# A minibinder against the tryptophan-bearing face of a DUF2750 protein

A tryptophan sits beside an arginine on one helix of the target, a DUF2750 domain-containing protein from Gammaproteobacteria. Acidic residues flank the pair, and a neighbouring strand offers valine and leucine side chains. All structures and binding effects described here came from computation rather than experiment.

The target sequence, possibly one domain of the protein, was: MSPEDQKALSNLSAEERYDYLLDAIIKNEQVWTLQSVDGVVLMSSDRVECLPIWPHAELAKEWASGDWDDCYPASIDLDSWMSRWLPGMEEDGYSLAMFPSVNEEGIVMTPAELRDQLETED

The 94-residue minibinder began as: RKIYIKEKNGKLVRIKKLDDGSYRITIELPEEDFLNNPEYQRAFEELLERLKELEGEDFVEPKYEPFELRGKPMLRIIFKVKELYEPVFEFLRQ

Folding the sequences together gives this model.
């Protein structure tokens, strides 16, 4: 991904980043997270633990500055995402933060809501 | 903040903090990867022995739940700890 494309995506609104993320997950058949040696990075939002996810590794890495500098991007293939991660996260009560950027938080949704969106084709 | 959810080599690990402050740890892996790995089984048994020492009468035996993922036999191992002791992380990194 070119630096120009990375900047353009990071400047999109939360709704535009959400739409881009859904399309990228389907097209690329993967989801990007941030991980450390001990597992994925989660963030708290109003008493809900949220897994931030991104459409591309470079965007996850850009977000990972500061307190997250010991983290690295790691992908989850769409098959494992749909069959293992989303069901497990639903069981444990985790939610998703959809493509947060350095300037703005992402839309938050439940695993069930995200599964429904990814299974719906237009 | 960091919470342990990890997928590596077909193994998925989740840690959930429960309302009483304890933690539920769930490990999902292919059943054959558990049954054919006596070193991993022994490492888990050693972890359980250390947890018995650390938690005493509060120790609870793990649960083992078979399931299928697209026809493949899988195993879900569920155990509970009052604290996230370092031996737990040492085991989970395997």
């Amino acid at each position: 991904m070119s630096p120009e494309d990375q900047k353009a995506l990071s400047n999109l609104s939360a709704e535009e980043r959400y739409d881009y993320l859904l399309d990228a997950i389907i097209k690329n058949e993967q989801v990007w997270t941030l991980q450390s040696v001990d597992g994925v990075v989660l963030m708290s939002s109003d008493r809900v633990e949220c897994l931030p996810i991104w459409p591309h590794a470079e965007l996850a890495k850009e977000w990972a500055s500061g307190d997250w500098d010991d983290c690295y991007p790691a992908s989850i293939d769409l098959d494992s995402w749909m069959s293992r991660w989303l069901p497990g996260m639903e069981e444990d009560g985790y939610s998703l933060a959809m493509f947060p950027s350095v300037n703005e938080e992402g839309i938050v949704m439940t695993p069930a809501e995200l599964r429904d969106q990814l299974e719906t084709e237009d | 903040r960091k919470i342990y959810i990890k997928e590596k080599n077909g193994k998925l690990v989740r840690i959930k903090k429960l309302d009483d402050g304890s933690y539920r740890i769930t490990i999902e892996l292919p059943e054959e990867d558990f049954l054919n790995n006596p070193e991993y089984q022994r490492a888990f048994e050693e972890l359980l022995e250390r947890l018995k020492e650390l938690e005493g009468e509060d120790f609870v035996e793990p649960k083992y739940e078979p399931f299928e993922l697209r026809g493949k036999p899988m195993l879900r191992i569920i155990f509970k700890v009052k604290e996230l002791y370092e031996p737990v992380f040492e085991f989970l990194r395997q």

Initially, the binder's Ile5, Glu7 and Leu12 surrounded target Trp85. Its Arg14, Lys16 and Arg24 met target Asp92, while its Arg1 and Arg70 paired with target Glu49 and Asp79, respectively. Each trial applied one or two swaps to the incumbent, the best binder so far, and was judged against it.

## The target helix and its charged flanks

The first trial swapped Gly10 to Tyr and Arg24 to Val, and predicted affinity fell sharply. No reliable pose emerged. Gly10, in a loop, had hydrogen-bonded through its backbone to target Arg84, and Arg24 on strand 4 had formed a salt bridge with target Asp92. Tyrosine may have strained the loop, and valine could not supply the charge, but their effects were not separated.

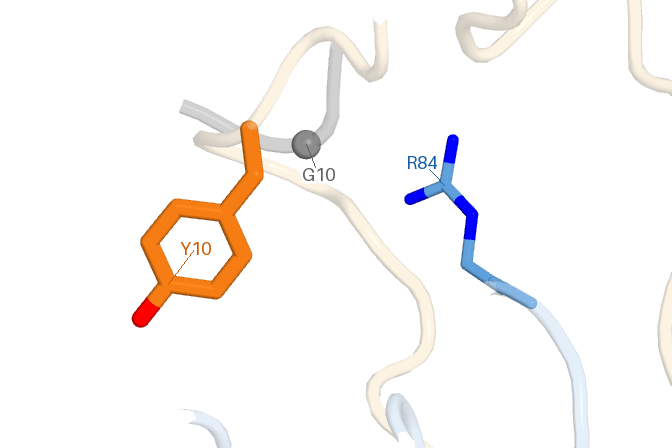
Gly10 to Tyr near target Arg84, laid onto the earlier pose, with the old side chain gray, the new one orange and target residues blue. Throughout, dashed lines are the polar contacts of just the one model drawn; the text follows the consensus of the predictions, so the two can differ.

Glu7 to Ala with Lys11 to Asn gave a much poorer predicted binder, whose placement was uncertain. From strand 2, Glu7 had hydrogen-bonded to target Ser80 and Trp85 and paired with Arg84, none of which alanine's methyl group could do. Lys11 had only grazed that arginine, making the glutamate the likelier loss.

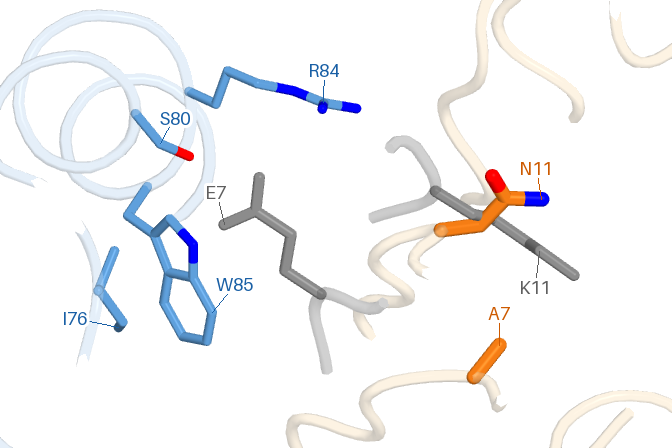
Glu7 to Ala and Lys11 to Asn, laid onto the earlier pose near target Ser80, Arg84 and Trp85.

With Arg1 to Glu and Lys16 to Tyr, predicted affinity dropped steeply and the complex could not be modelled convincingly. Arg1 had bonded to target Ser44 and Glu49, while Lys16 on strand 3 had hydrogen-bonded to the backbone of target Asp92. Both swaps removed positive charge beside acidic residues, and the new glutamate may have been repelled.

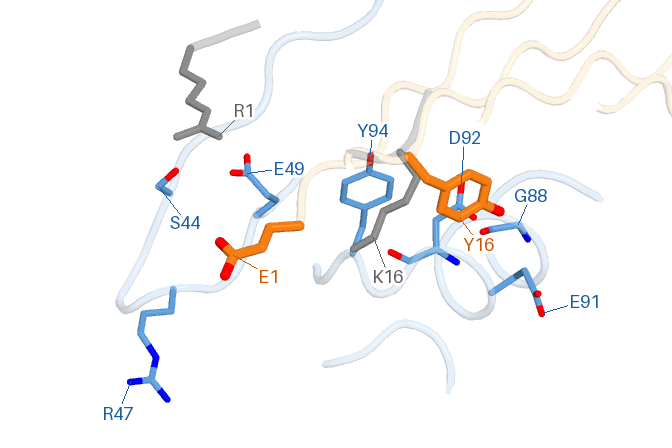
Arg1 to Glu and Lys16 to Tyr, laid onto the earlier pose near target Ser44, Glu49 and Asp92.

The fourth trial, Glu7 to Phe with Phe89 to Met, yielded a poorer predicted binder. Phe7 still lay against target Trp85 but gave up the glutamate's hydrogen bonds and salt bridge. Binder position 89, in helix 3, had no lasting target contact in either form. Aromatic packing apparently did not replace the polar network, even with a new bridge from binder Arg14 to target Glu91.

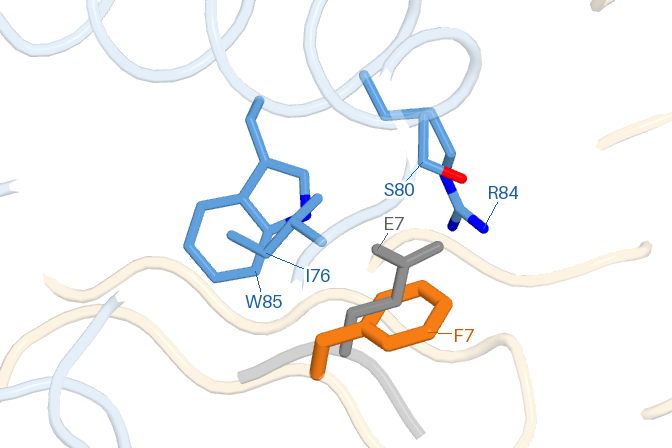
Glu7 to Phe beside target Ser80, Arg84 and Trp85.

Swapping Arg14 to Leu and Glu28 to Gln lowered predicted affinity greatly and left the pose in doubt. Arg14 had reached from strand 3 to the backbone of target Gly88 and the carboxylate of Asp92, and leucine could bond to neither. Glu28 had bound target Arg84 through its backbone, which glutamine retains, so suspicion fell mainly on the arginine swap.

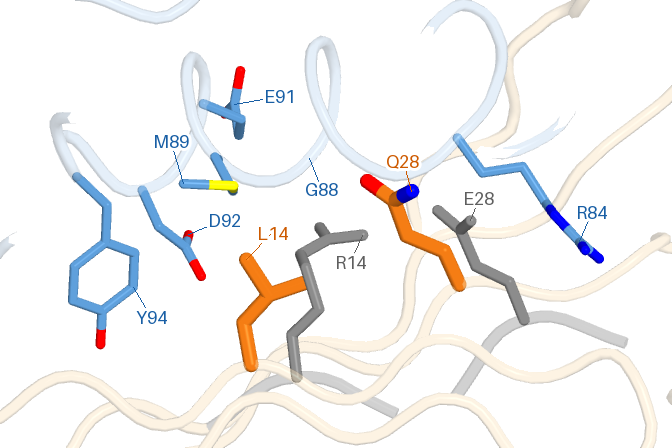
Arg14 to Leu and Glu28 to Gln, with target Arg84, Gly88 and Asp92.

Glu28 to Ile together with Arg70 to Gln also made a far poorer predicted binder, without a dependable pose. Neutral glutamine could not reproduce the loop arginine's salt bridge with target Asp79. Isoleucine may additionally have disturbed the backbone bond from strand 4 to target Arg84.

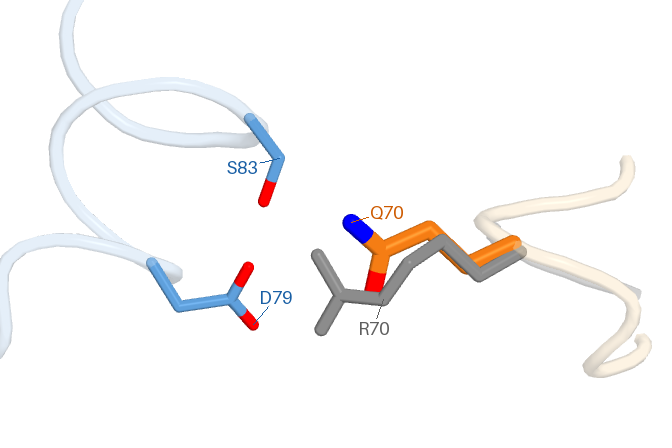
Arg70 to Gln, laid onto the earlier pose near target Asp79 and Ser83.

## The Arg84–Trp85 surface and the strand edge

The seventh trial swapped Leu12 to Phe, and predicted affinity rose sharply. This strand 3 residue packed against target Arg84 and Trp85 both before and after, so the gain plausibly came from a broad aromatic ring covering those flat side chains better. The binder's first strand also rearranged: Arg1 reached target Trp68 and Asp70, Lys2 paired with target Glu49, and Ile3 lost packing. Phe12 was carried forward.

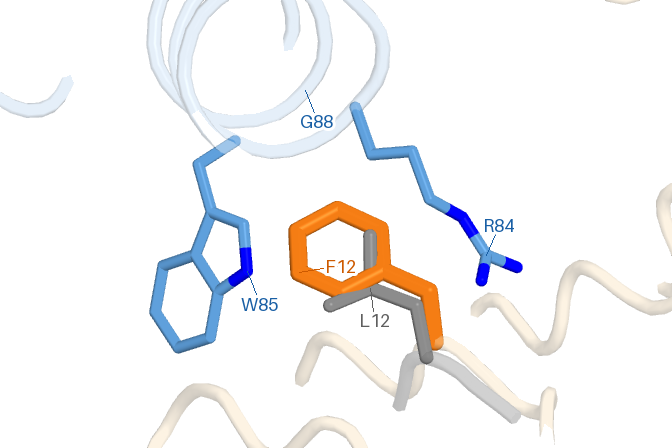
Leu12 to Phe beside target Arg84, Trp85 and Gly88.

Lys6 to His with Arg70 to Lys produced a better predicted binder. Lys6 on strand 2 had rested on target Gly39, whereas histidine only brushed target residues Ser36 to Gly39. Lys70 preserved the bridge to target Asp79. Elsewhere, binder Arg1 left target Trp68 and Asp70, regained Glu49 and formed a backbone hydrogen bond with Leu42. That strand pairing may have helped, though neither swap could be credited alone. Both joined the incumbent.

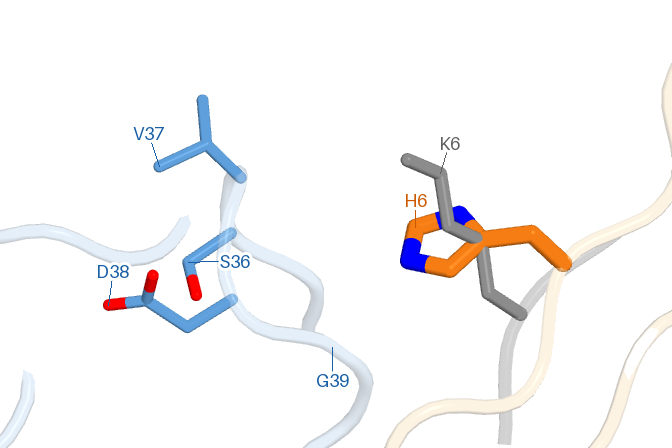
Lys6 to His beside target Ser36, Val37, Asp38 and Gly39.

## Asp92 and the rim of the site

When Lys16 was swapped to Met, predicted affinity fell a long way. Methionine still packed against target Asp92 but lost the hydrogen bond to its backbone. Because the two side chains are similar in length, this single swap suggested that lysine's charged, hydrogen-donating tip was what mattered.

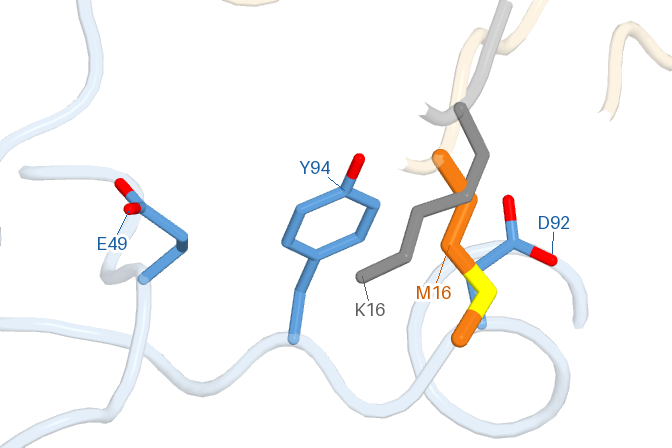
Lys16 to Met near target Glu49, Asp92 and Tyr94.

The tenth trial combined Ile5 to Trp with Lys16 to Tyr and gave a much poorer predicted binder. Trp5 kept isoleucine's contacts with target Val40 and Trp85 and spread onto Gly88, Met89, Asp92 and Tyr94. Tyr16 packed on target Asp92 and Tyr94 but lacked lysine's hydrogen bond. Wider contact thus brought no net benefit, perhaps because of crowding or that missing bond.

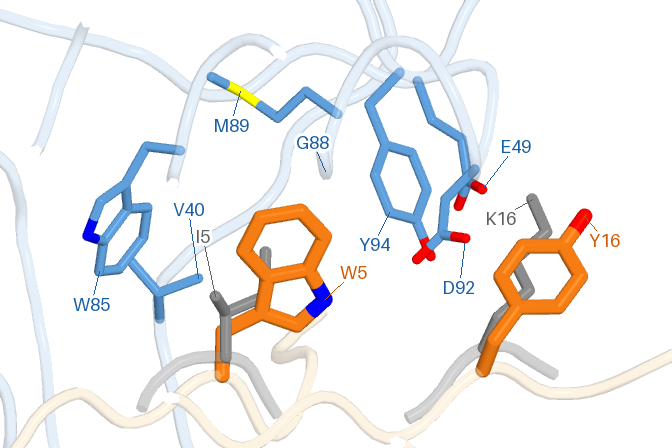
Ile5 to Trp and Lys16 to Tyr among target Val40, Trp85, Asp92 and Tyr94.

Predicted affinity declined with His6 to Phe and Leu69 to Glu. Phe6, like histidine, made only glancing contact. Glu69 on strand 5 gained a salt bridge with target Arg84 but lost leucine's packing on Ser83, and binder Lys2 let go of target Ser36, Trp68 and Asp70. The new bridge, possibly too exposed to be worth much, did not offset the other changes.

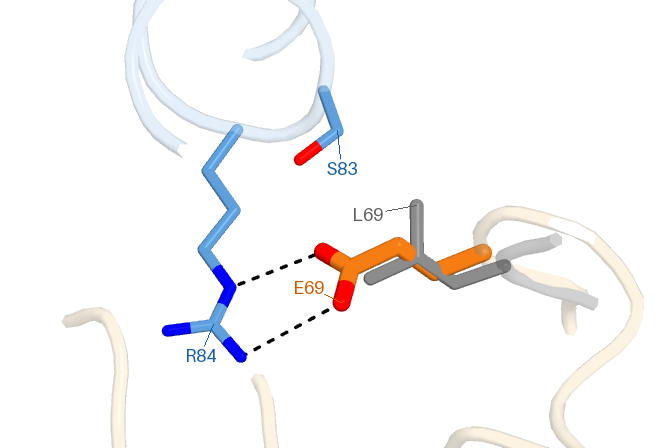
Leu69 to Glu beside target Ser83 and Arg84.

Arg1 to Tyr, made alongside Ile5 to Arg, resulted in a far poorer predicted binder. Tyr1 kept the backbone bond to target Leu42 but met Glu49 with a hydrogen bond in place of a salt bridge. Arg5 paired with target Asp92 while abandoning Val40. Either the lost charge at binder position 1 or the introduction of one into a hydrophobic contact could have been responsible.

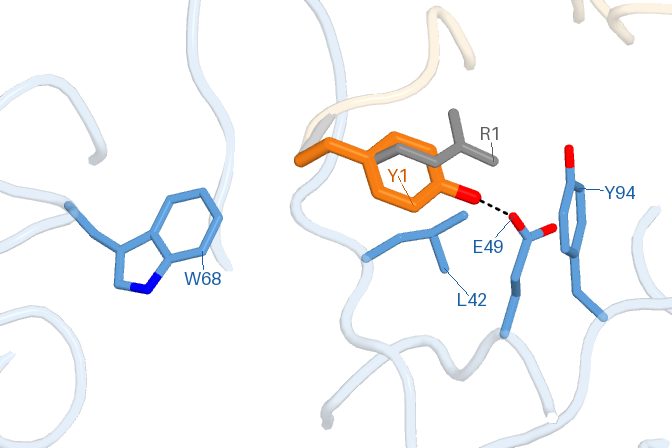
Arg1 to Tyr near target Leu42, Glu49, Trp68 and Tyr94.

## From Asp79 and Ser83 across to the Asp38 loop

The thirteenth trial swapped Glu7 to Arg, and predicted affinity plunged, with no trustworthy pose. The swap put a positive charge where a carboxylate had engaged target Ser80, Arg84 and Trp85. Repulsion from Arg84 was a likely cause, and the result supported the importance of an acid here.

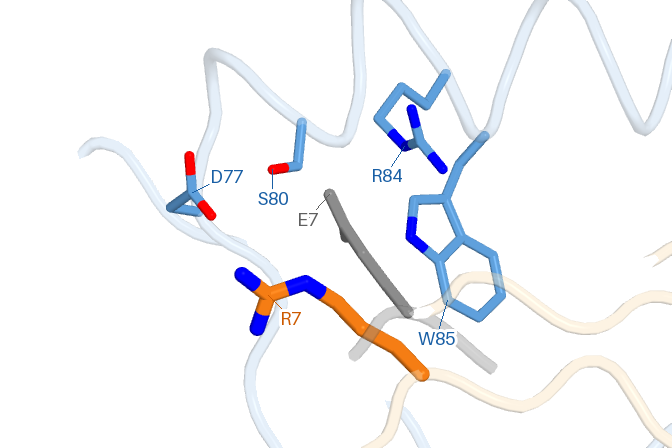
Glu7 to Arg near target Asp77, Ser80, Arg84 and Trp85.

A much poorer predicted binder came from Lys11 to Leu with Leu69 to Val. Binder position 11 remained at the fringe of target Arg84. The shorter Val69, however, lost that arginine and scarcely reached target Ser83. Together with the glutamate variant, this hinted that leucine's nonpolar reach was useful, although neither trial changed it alone.

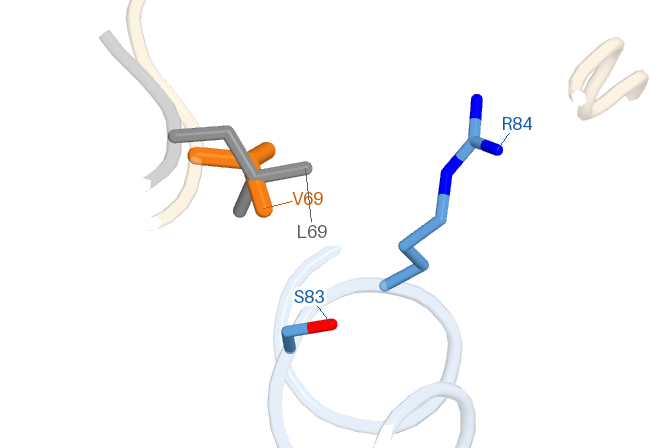
Leu69 to Val beside target Ser83 and Arg84.

Lys70 to Tyr reduced predicted affinity. The ring settled on target Ser83 and the salt bridge to Asp79 disappeared, as did some contacts along the binder's first strand. This loop position seemed to favor a positive charge, consistent with the earlier arginine, glutamine and lysine variants.

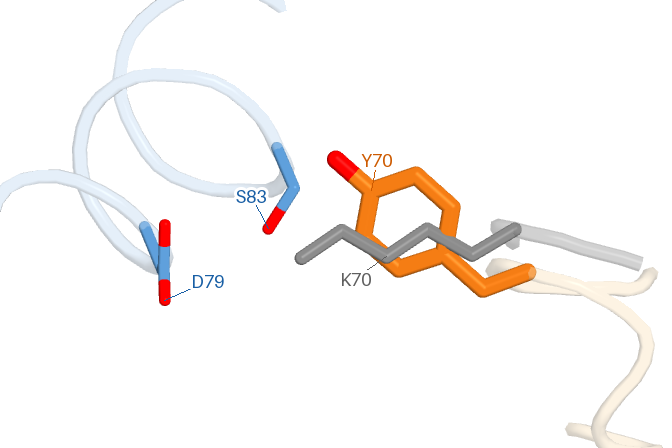
Lys70 to Tyr near target Asp79 and Ser83.

After Tyr4 to Arg, predicted affinity was far lower. The loop tyrosine had only skimmed target Asp38 and Gly39, and arginine packed on Asp38 without forming a salt bridge. Binder Arg1 lost its backbone bond to target Leu42 while binder Ile5 gained one to Val40, suggesting shifted strand pairing. The local contacts did not explain so large a fall.

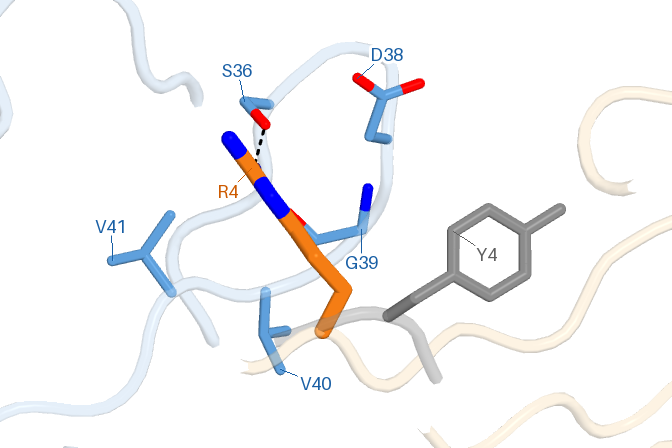
Tyr4 to Arg near target Ser36, Asp38, Gly39 and Val40.

Glu7 to Gln with Lys16 to Arg made a much poorer predicted binder. Gln7 retained the hydrogen bonds to target Ser80 and Trp85 but not the bridge to Arg84. Arg16 packed on target Asp92 and Tyr94 without lysine's backbone bond, and binder Arg1 lost its bonds to target Leu42 and Glu49. Each seemingly conservative swap had removed a specific interaction, and either might have been costly.

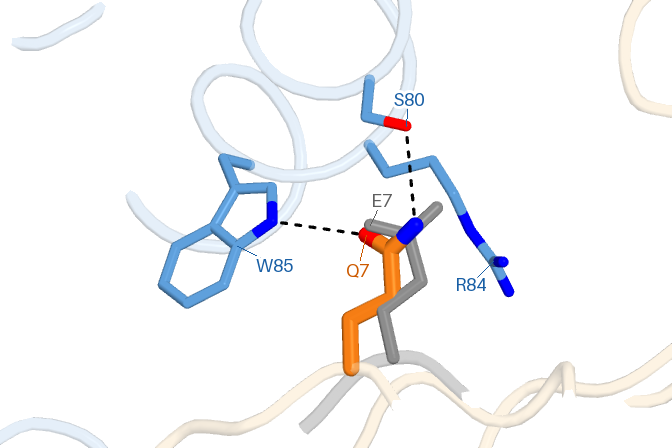
Glu7 to Gln beside target Ser80, Arg84 and Trp85.

With Arg14 to Asn, predicted affinity fell heavily and the binder could not be placed with confidence. Asparagine is polar but short and neutral, and presumably could not span target Gly88 and Asp92 as arginine had. The earlier leucine variant fitted the same need for length and charge.

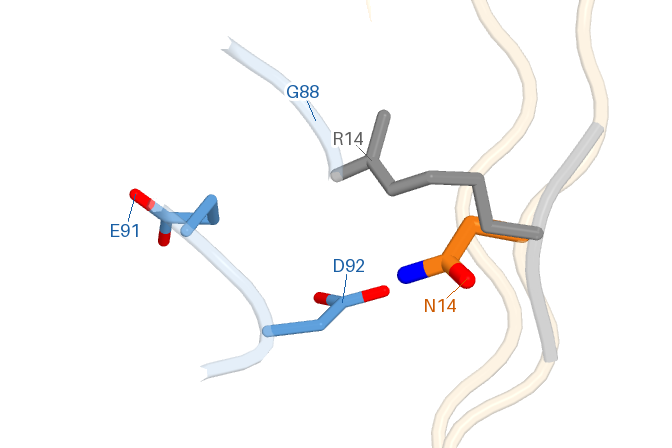
Arg14 to Asn, laid onto the earlier pose near target Gly88, Glu91 and Asp92.

## What the site asks of a binder

The best design was the incumbent from the eighth trial, carrying Leu12 to Phe, Lys6 to His and Arg70 to Lys. It was a far better predicted binder than the start, with a confidently modelled interface.

Its sequence was: RKIYIHEKNGKFVRIKKLDDGSYRITIELPEEDFLNNPEYQRAFEELLERLKELEGEDFVEPKYEPFELKGKPMLRIIFKVKELYEPVFEFLRQ

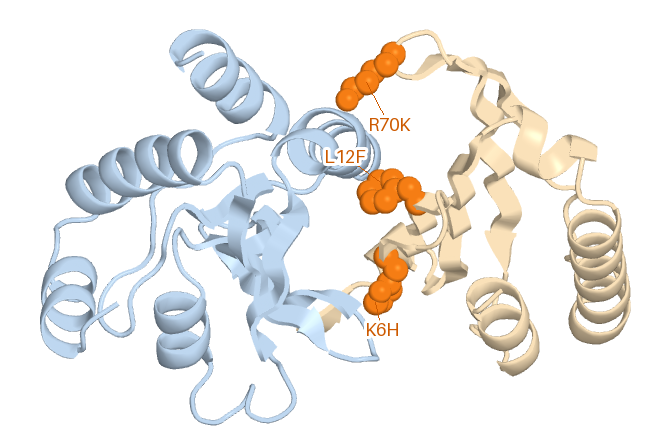
The final complex, with the target pale blue, the binder pale orange and the side chains that differ from the start as orange spheres.

At the centre, the predictions favored an aromatic ring at binder position 12 over target Arg84 and Trp85, and glutamate at position 7 to link that pair with Ser80. Around target Asp92, they favored arginine at binder position 14 and lysine at 16, each bonding to the target's backbone. A positive residue at binder position 70 suited target Asp79.

Evidence from paired swaps was less direct, but supported keeping the binder's Ile5 against target Val40 and Trp85, its Leu69 against Ser83 and Arg84, and its Arg1 beside Glu49 and Leu42. The same caution applied to binder Arg24, facing target Asp92, and to binder Gly10 and Glu28, whose backbones held target Arg84.

The predictions disfavored neutralizing or reversing the charges that met the target, trading polar bonds for bulk, and adding a charge merely because an opposite one lay nearby, as with arginine at binder position 4. They favored a larger ring over the target's tryptophan and arginine, with the surrounding salt bridges and backbone bonds left intact.